Redesigning a minibinder against a GAF domain

The target is a GAF domain-containing protein from Actinomycetes.

Target sequence: MPAGDTTLRPEIAHSWWRSERSGLTPAAPQPRVEPDAVDRRGRLRTAAGPVLAELARQLGETDFCVVLADRAARITELSGGGRALRDRLESLGVVSGGVFLEETTGTNSLATAYELRRGVAVHGEEHYLEPFKRFSCYGHPITHPVTRRLVGVLDITCPSAAGSPLLAPLVARAAS

Starting binder: SEKIKRAVTEDLDKYGDDLKAVSPEAYDYLIKAVNEDKVTKKDLILLRTLLNPIVDPKIKDQLKRNLQ

In silico complex, binder last:
């Protein structure tokens, strides 16, 4: 889908293939939002909350929103970003309770990180759903330090124009 | 703009090897931005966030224990 590029990154191309096979069209379906299912007192939220808060504090007045999702691909907490960014994200279901499964939201850094079980950046036009093409997103799985099971995903989302090569390593260090 | 460029250059002089170890791409991006006089305030904020501990080491140790 990226216009003008002759080479798609393999993980993006494969994710687009999976999204199409799930019957998902690029039309703008919003993700399902399940606010009552959010476990605000779970181990993930308790353990990751301080990291989320500190990361948001260090990013300060920037256009970067920090997002935490649990093992069910459900957003449990968001922090940071300006009002304009947060309003735009909320209108697309990027809110506490929003569910970001690849089969329902296509290629994005939240959903695709669960699929790949490794860090993934999704830039602008690489998103499968049209409304998300205005953003660049940088996701990284959070794994249990002993069992190595995926317990969630940490993500930083910004307007596509604000993307930076510094964000992928930043989110990877924060999730580790 | 000149203050920002100087700050990024100083951080690269001090921590360039550490940044390269974390991400050669991030290092190359910042070197290019400095050379082209295109360093932004966002670049400085992101660089300092990346180089500094995101969470106090004591908090991270407790976090790892809580996940067990």
């Amino acid at each position: 889908m990226p216009a003008g590029d002759t080479t798609l990154r393999p993980e993006i191309a494969h994710s687009w293939w999976r999204s199409e096979r799930s019957g998902l069209t690029p039309a703008a379906p919003q993700p399902r939002v399940e606010p009552d299912a959010v476990d605000r007192r779970g181990r993930l939220r308790t353990a990751a909350g301080p990291v989320l808060a500190e990361l948001a504090r260090q990013l300060g007045e920037t256009d970067f929103c920090v997002v935490l999702a649990d093992r069910a691909a459900r957003i449990t907490e968001l922090s940071g970003g300006g009002r304009a960014l947060r309003d735009r994200l909320e209108s697309l279901g990027v809110v506490s309770g929003g569910v970001f499964l690849e089969e329902t939201t296509g290629t994005n850094s939240l959903a695709t990180a669960y699929e790949l079980r490794r860090g993934v950046a999704v830039h602008g036009e690489e998103h499968y759903l049209e409304p998300f093409k205005r953003f660049s997103c940088y996701g990284h799985p959070i794994t249990h330090p002993v069992t190595r099971r995926l317990v969630g995903v940490l993500d930083i989302t910004c307007p596509s124009a604000a993307g930076s090569p510094l964000l992928a390593p930043l989110v990877a260090r924060a999730a580790s | 703009s000149e203050k920002i460029k100087r700050a990024v250059t100083e951080d690269l002089d001090k921590y360039g090897d550490d940044l390269k170890a974390v991400s050669p791409e991030a290092y190359d991006y910042l070197i290019k931005a400095v050379n082209e006089d295109k360093v932004t305030k966002k670049d400085l904020i992101l660089l300092r966030t990346l180089l500094n501990p995101i969470v106090d080491p004591k908090i991270k140790d407790q976090l790892k224990r809580n996940l067990q």

All structures and binding outcomes here are computed predictions, not measurements.

The starting binder is our first reference. Its Tyr29, in helix 2, rests on target Pro165. Would Y29I improve it?

Result: Probably not; predicted binding is worse. Ile29 touches target Pro165 and Leu166, but binder Glu25, Ala26 and Lys64 lose their contacts. The flat ring may seat this helix better than a branched side chain.

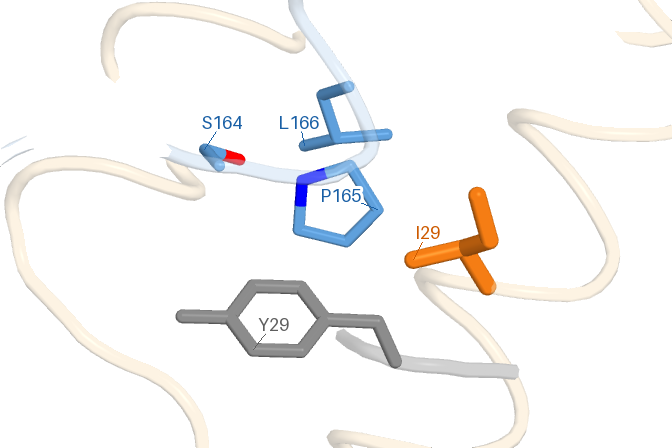
Y29I beside target Pro165 and Leu166, with the old side chain gray, the new one orange and target residues blue. Throughout, dashed lines are the polar contacts of just the one model drawn; the text follows the consensus of the predictions, so the two can differ.

Binder Thr49, in helix 3, lies against target Gln58 and Leu170. Does T49I at least equal the reference?

Result: Yes, it is predicted to match it, and the reference stays. Ile49 also reaches target Leu59, apparently without benefit.

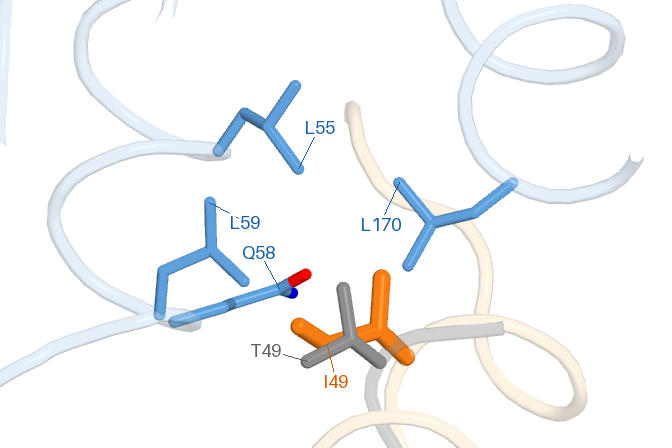
T49I with target Gln58, Leu59 and Leu170.

Binder Glu25 touches target Pro165, while Leu50 packs against target Pro169 and Leu170 and makes a backbone hydrogen bond to Arg173. What is the likely effect of E25L with L50E?

Result: Likely a large loss in binding, with no reliable docking arrangement. Burying a charge on that nonpolar patch is a plausible cause, though the two replacements cannot be separated.

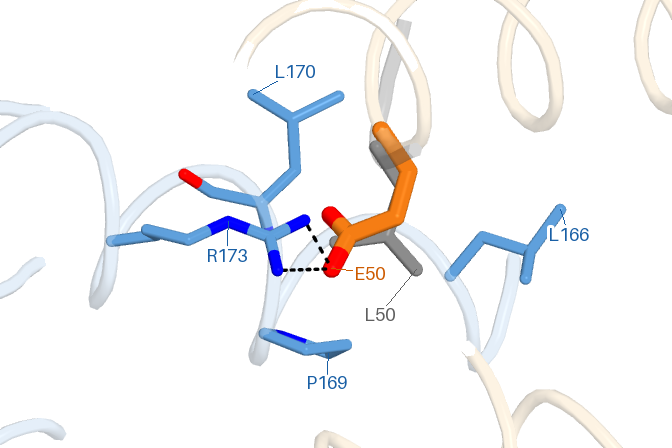
L50E with target Pro169, Leu170 and Arg173.

Binder Leu47 grazes target Leu166. The terminal Gln68 touches target His144 and Val146, with a backbone hydrogen bond to the histidine. Would L47Y with Q68D leave binding unaffected?

Result: No, predicted binding drops. The modelled complex is too uncertain to explain why.

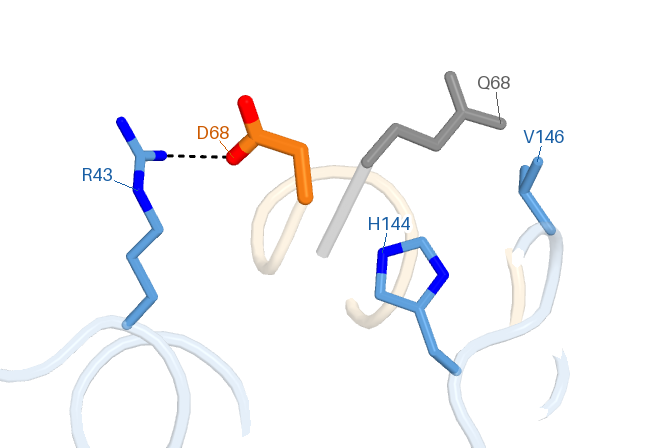
Q68D with target Arg43, His144 and Val146.

Binder Leu30, in helix 2, meets target Leu166. Would L30F help, together with Q68S at the tail beside target His144 and Val146?

Result: Probably not; the model looks worse. Phe30 keeps its partner, but binder Glu25, Ala26 and Leu46 each lose a contact. Ser68 trades its old contacts for a backbone hydrogen bond to target Arg43. Crowding by the ring or a looser tail could be responsible.

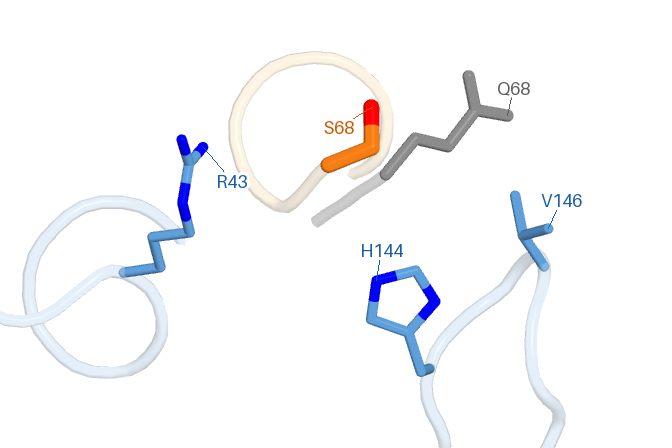
Q68S with target Arg43, His144 and Val146.

Binder Ile59, in the loop before helix 4, has no consistent target contact. Can I59F match the reference?

Result: Yes, and it is predicted to surpass it by far, becoming the new reference. Phe59 only brushes target Val51, and binder Ile54 loses its packing against target Leu55 and Ala174. The contacts do not explain the gain; the loop may settle differently.

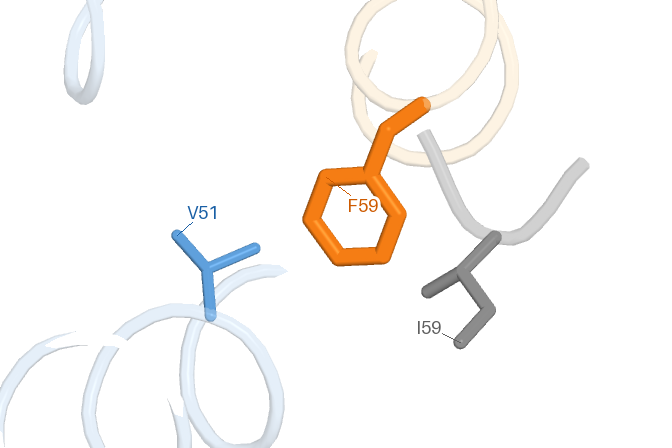
I59F near target Val51, with the old binder laid onto the new pose.

Binder Leu67, in helix 4, sits against target Ala47 and Pro145. What should we expect from L67F?

Result: A large predicted loss. Phe67 keeps both partners and also packs against target Arg43, Leu44, His144 and Val151, while binder Gln68 leaves target Val146. Despite the added contacts, the ring may be too bulky to fit comfortably.

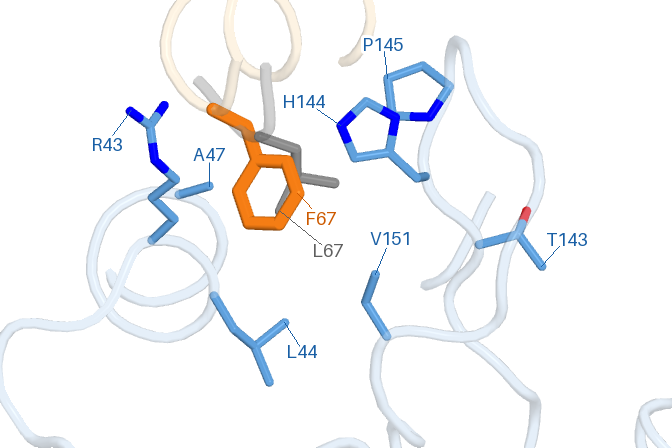
L67F among target Arg43, Leu44, Ala47, His144, Pro145 and Val151.

Binder Glu36, in helix 2, makes no lasting target contact, and Lys64, in helix 4, touches target Pro145. Is it true that E36G with K64A would leave binding unchanged?

Result: No, it is expected to fall sharply. Ala64 still touches the proline and Gly36 stays clear of the target, but binder Leu63 loses target Val51 and Leu67 loses Pro145. Helix 4 may sit less snugly.

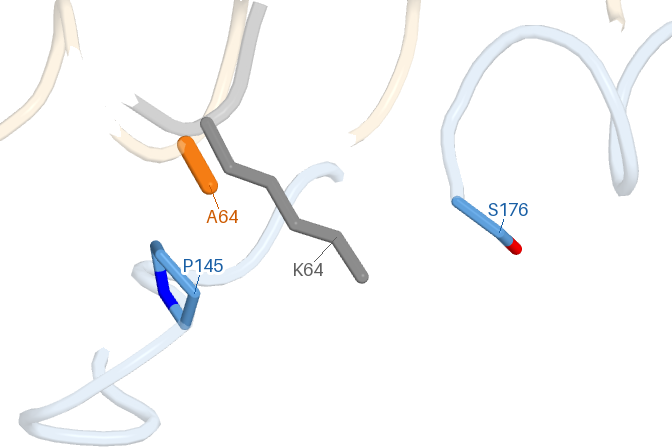
K64A with target Pro145 and Ser176.

Binder Thr49 now contacts target Gln58, Leu59 and Leu170, and Leu63, in helix 4, covers target Ala47, Ala48 and Val51. Would T49W with L63K make a better binder?

Result: Probably not; the prediction is far worse. Trp49 adds target Leu55. Lys63 hydrogen-bonds to the backbone of target Ala174 but gives up Ala48 and Val51. A charge seems ill suited to that nonpolar surface, and tryptophan's bulk may also hurt.

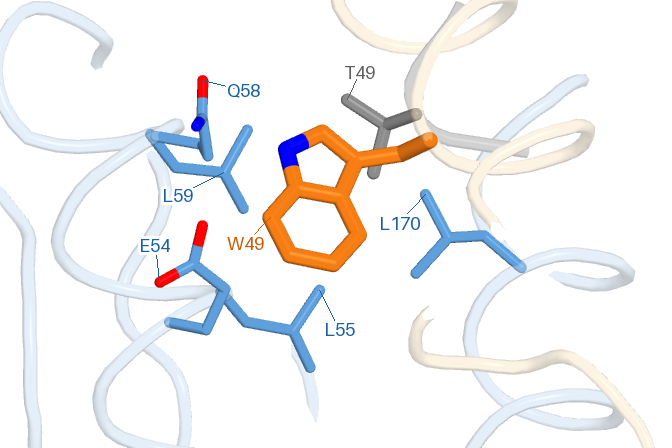
T49W with target Leu55, Gln58, Leu59 and Leu170.

Binder Phe59 skims target Val51, while Gln68 now touches target Pro145 and Val146 and makes a backbone hydrogen bond to Arg43. Is F59M with Q68L at least as good as the reference?

Result: No, it is predicted to fall short. Leu68 keeps those contacts and adds target His144, but Met59 finds no stable partner and binder Leu63 loses target Val51. Weaker packing there might outweigh the tail's extra contact.

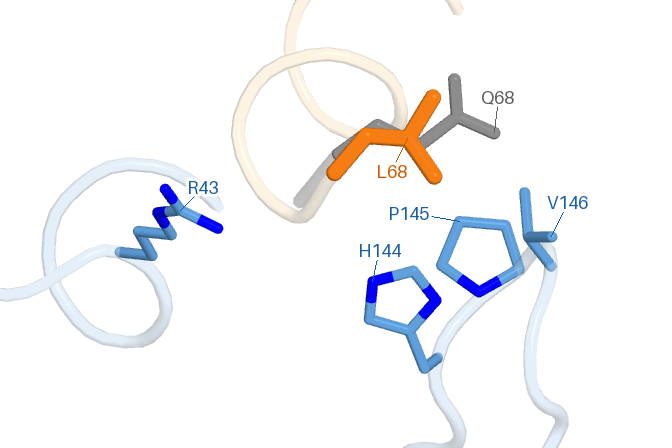
Q68L with target Arg43, His144, Pro145 and Val146.

Binder Asp61, in the loop before helix 4, has no regular target partner, and Lys64 leans on target Pro145. What is the likely effect of D61G with K64A?

Result: Likely a large gain in binding, and this design becomes the reference. Gly61 grazes target Ser176, Ala64 keeps Pro145, and binder Leu67 gains target His144. Glycine may let the loop turn more easily. K64A has now appeared in both a loss and a gain, so its companion seems to matter.

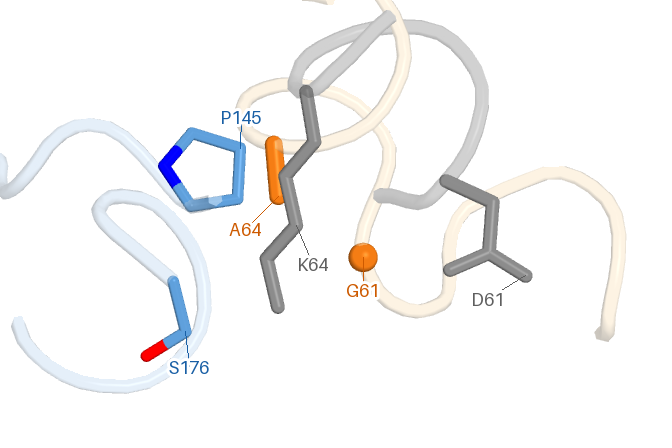
D61G and K64A with target Pro145 and Ser176.

Binder Pro53, in helix 3, rests on target Arg173, while Glu36 remains off the interface. Would E36G with P53V leave binding as it is?

Result: No, predicted binding rises, and both replacements enter the reference. Val53 keeps the arginine contact, Gly36 still has no partner, and binder Asn52 gains a hydrogen bond to target Gln58. Removing proline may relax the helix, although neither replacement is tested alone. E36G is evidently tolerated in this setting.

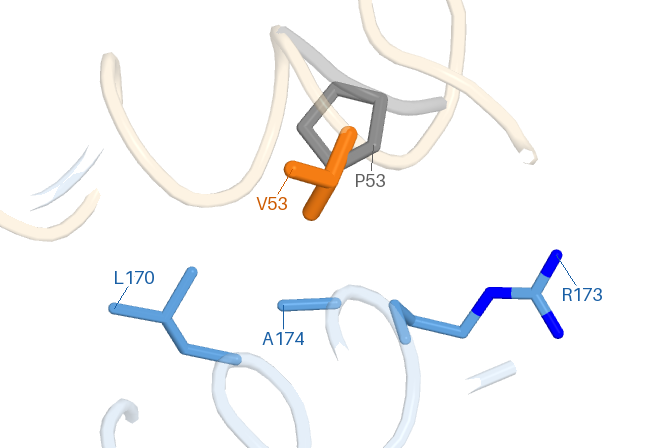
P53V with target Leu170, Arg173 and Ala174.

Binder Val53 contacts target Arg173, and Phe59 now lies against target Glu54. Would V53L with F59S improve the design?

Result: Probably not; predicted binding looks about the same, so the reference stands. Leu53 adds target Leu170 and Ala174, while Ser59 has no steady contact. The effects could cancel, or both could be small.

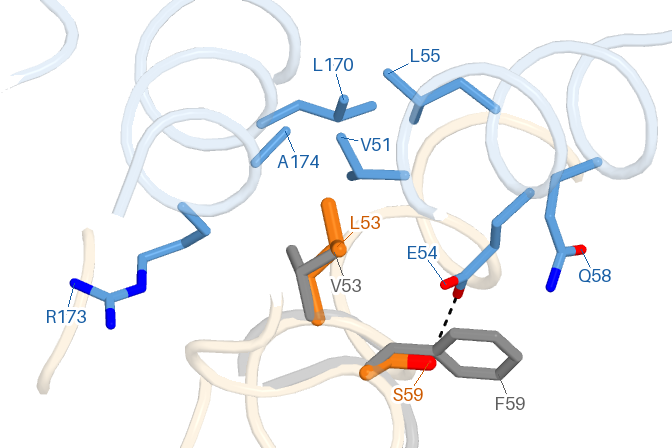
V53L and F59S with target Glu54, Leu170, Arg173 and Ala174.

Binder Ala26, in helix 2, sits on target Leu166, and the loop residue Lys60 just reaches target Arg173. Does A26R with K60R hold up against the reference?

Result: No, it is predicted to fall far short. Arg26 merely brushes target Pro169, Arg60 has no settled partner, and binder Val22, Ser23 and Glu25 all lose contacts. A long, charged side chain where alanine fitted may push this region away.

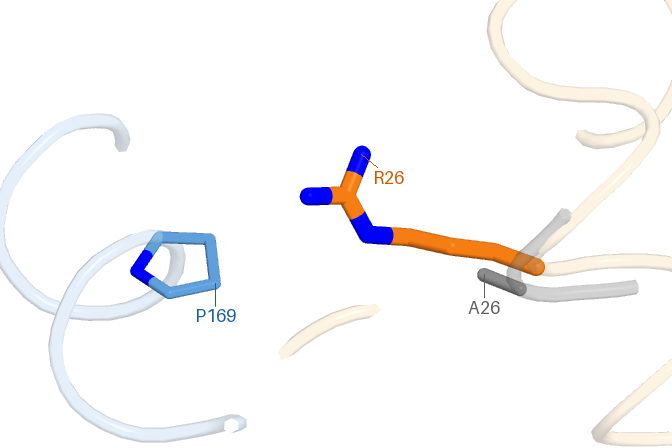
A26R near target Pro169, with the old binder laid onto the new pose.

Binder Phe59 still rests on target Glu54. What would F59V alone do?

Result: Likely no real change in binding, and Phe59 is kept. Val59 makes no steady contact, while binder Val53 gains target Leu170. Despite its earlier benefit, the ring appears dispensable in this background.

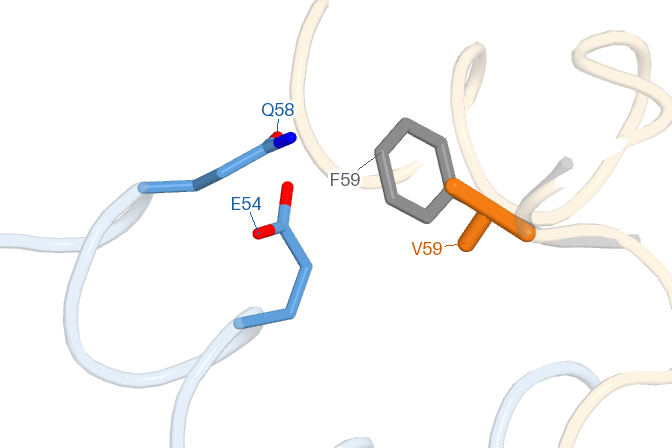
F59V with target Glu54 and Gln58.

Binder Ile45, in helix 3, touches target Leu59, and Leu63 nestles among target Ala47, Ala48, Val51, Ile142 and Ala175. Is it true that I45V with L63A would leave binding unaffected?

Result: No, a steep drop is predicted. Val45 keeps its partner, but Ala63 loses all of the leucine's contacts. The emptied pocket is the likelier cause, though the pairing leaves that unproven.

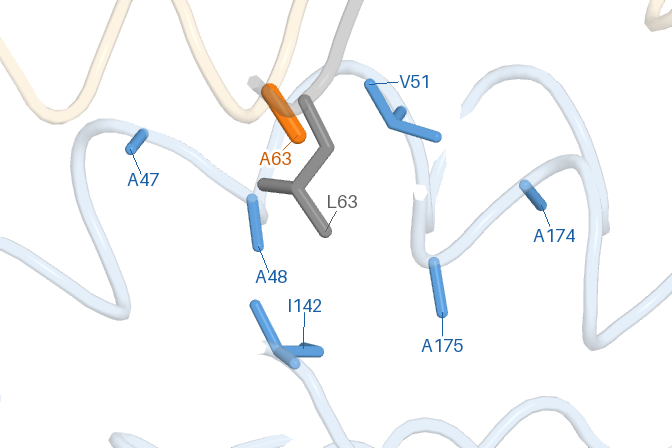
L63A with target Ala47, Ala48, Val51, Ile142 and Ala175.

The best design carries E36G, P53V, I59F, D61G and K64A. It has a confidently modelled interface and is predicted to bind far better than the start.

Final binder: SEKIKRAVTEDLDKYGDDLKAVSPEAYDYLIKAVNGDKVTKKDLILLRTLLNVIVDPKFKGQLARNLQ

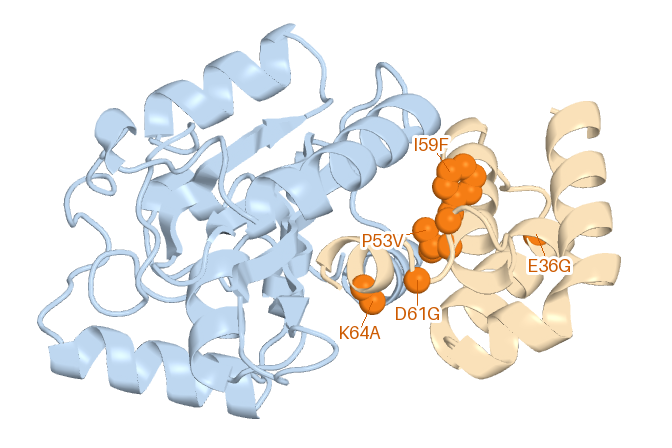
The whole final complex, with the target pale blue, the binder pale orange and side chains that differ from the start as orange spheres.

For this target, the predictions favor well-fitted nonpolar side chains in two areas. In one, binder Leu63 fills the pocket around target Ala47, Val51 and Ile142, and Leu67 sits beside target His144 and Pro145. In the other, binder Ile45, Leu46, Thr49 and Leu50 cover target Leu59, Phe64 and the stretch from Leu166 to Leu170. Alongside them, a small Ala26 and Leu30 meet target Leu166, and the Tyr29 ring meets Pro165.

At the edges, the predictions favor binder Val53 against target Arg173, Asn52 hydrogen-bonded to target Gln58, and Gly61 paired with Ala64. Position 49 accepts threonine or isoleucine, and position 59 tolerates smaller residues once the other gains are in place. They argue against phenylalanine at binder position 67 and, less directly because those replacements came in pairs, against charges at 26, 50 or 63, tryptophan at 49 and alanine at 63. Extra contacts alone are a poor guide to predicted binding.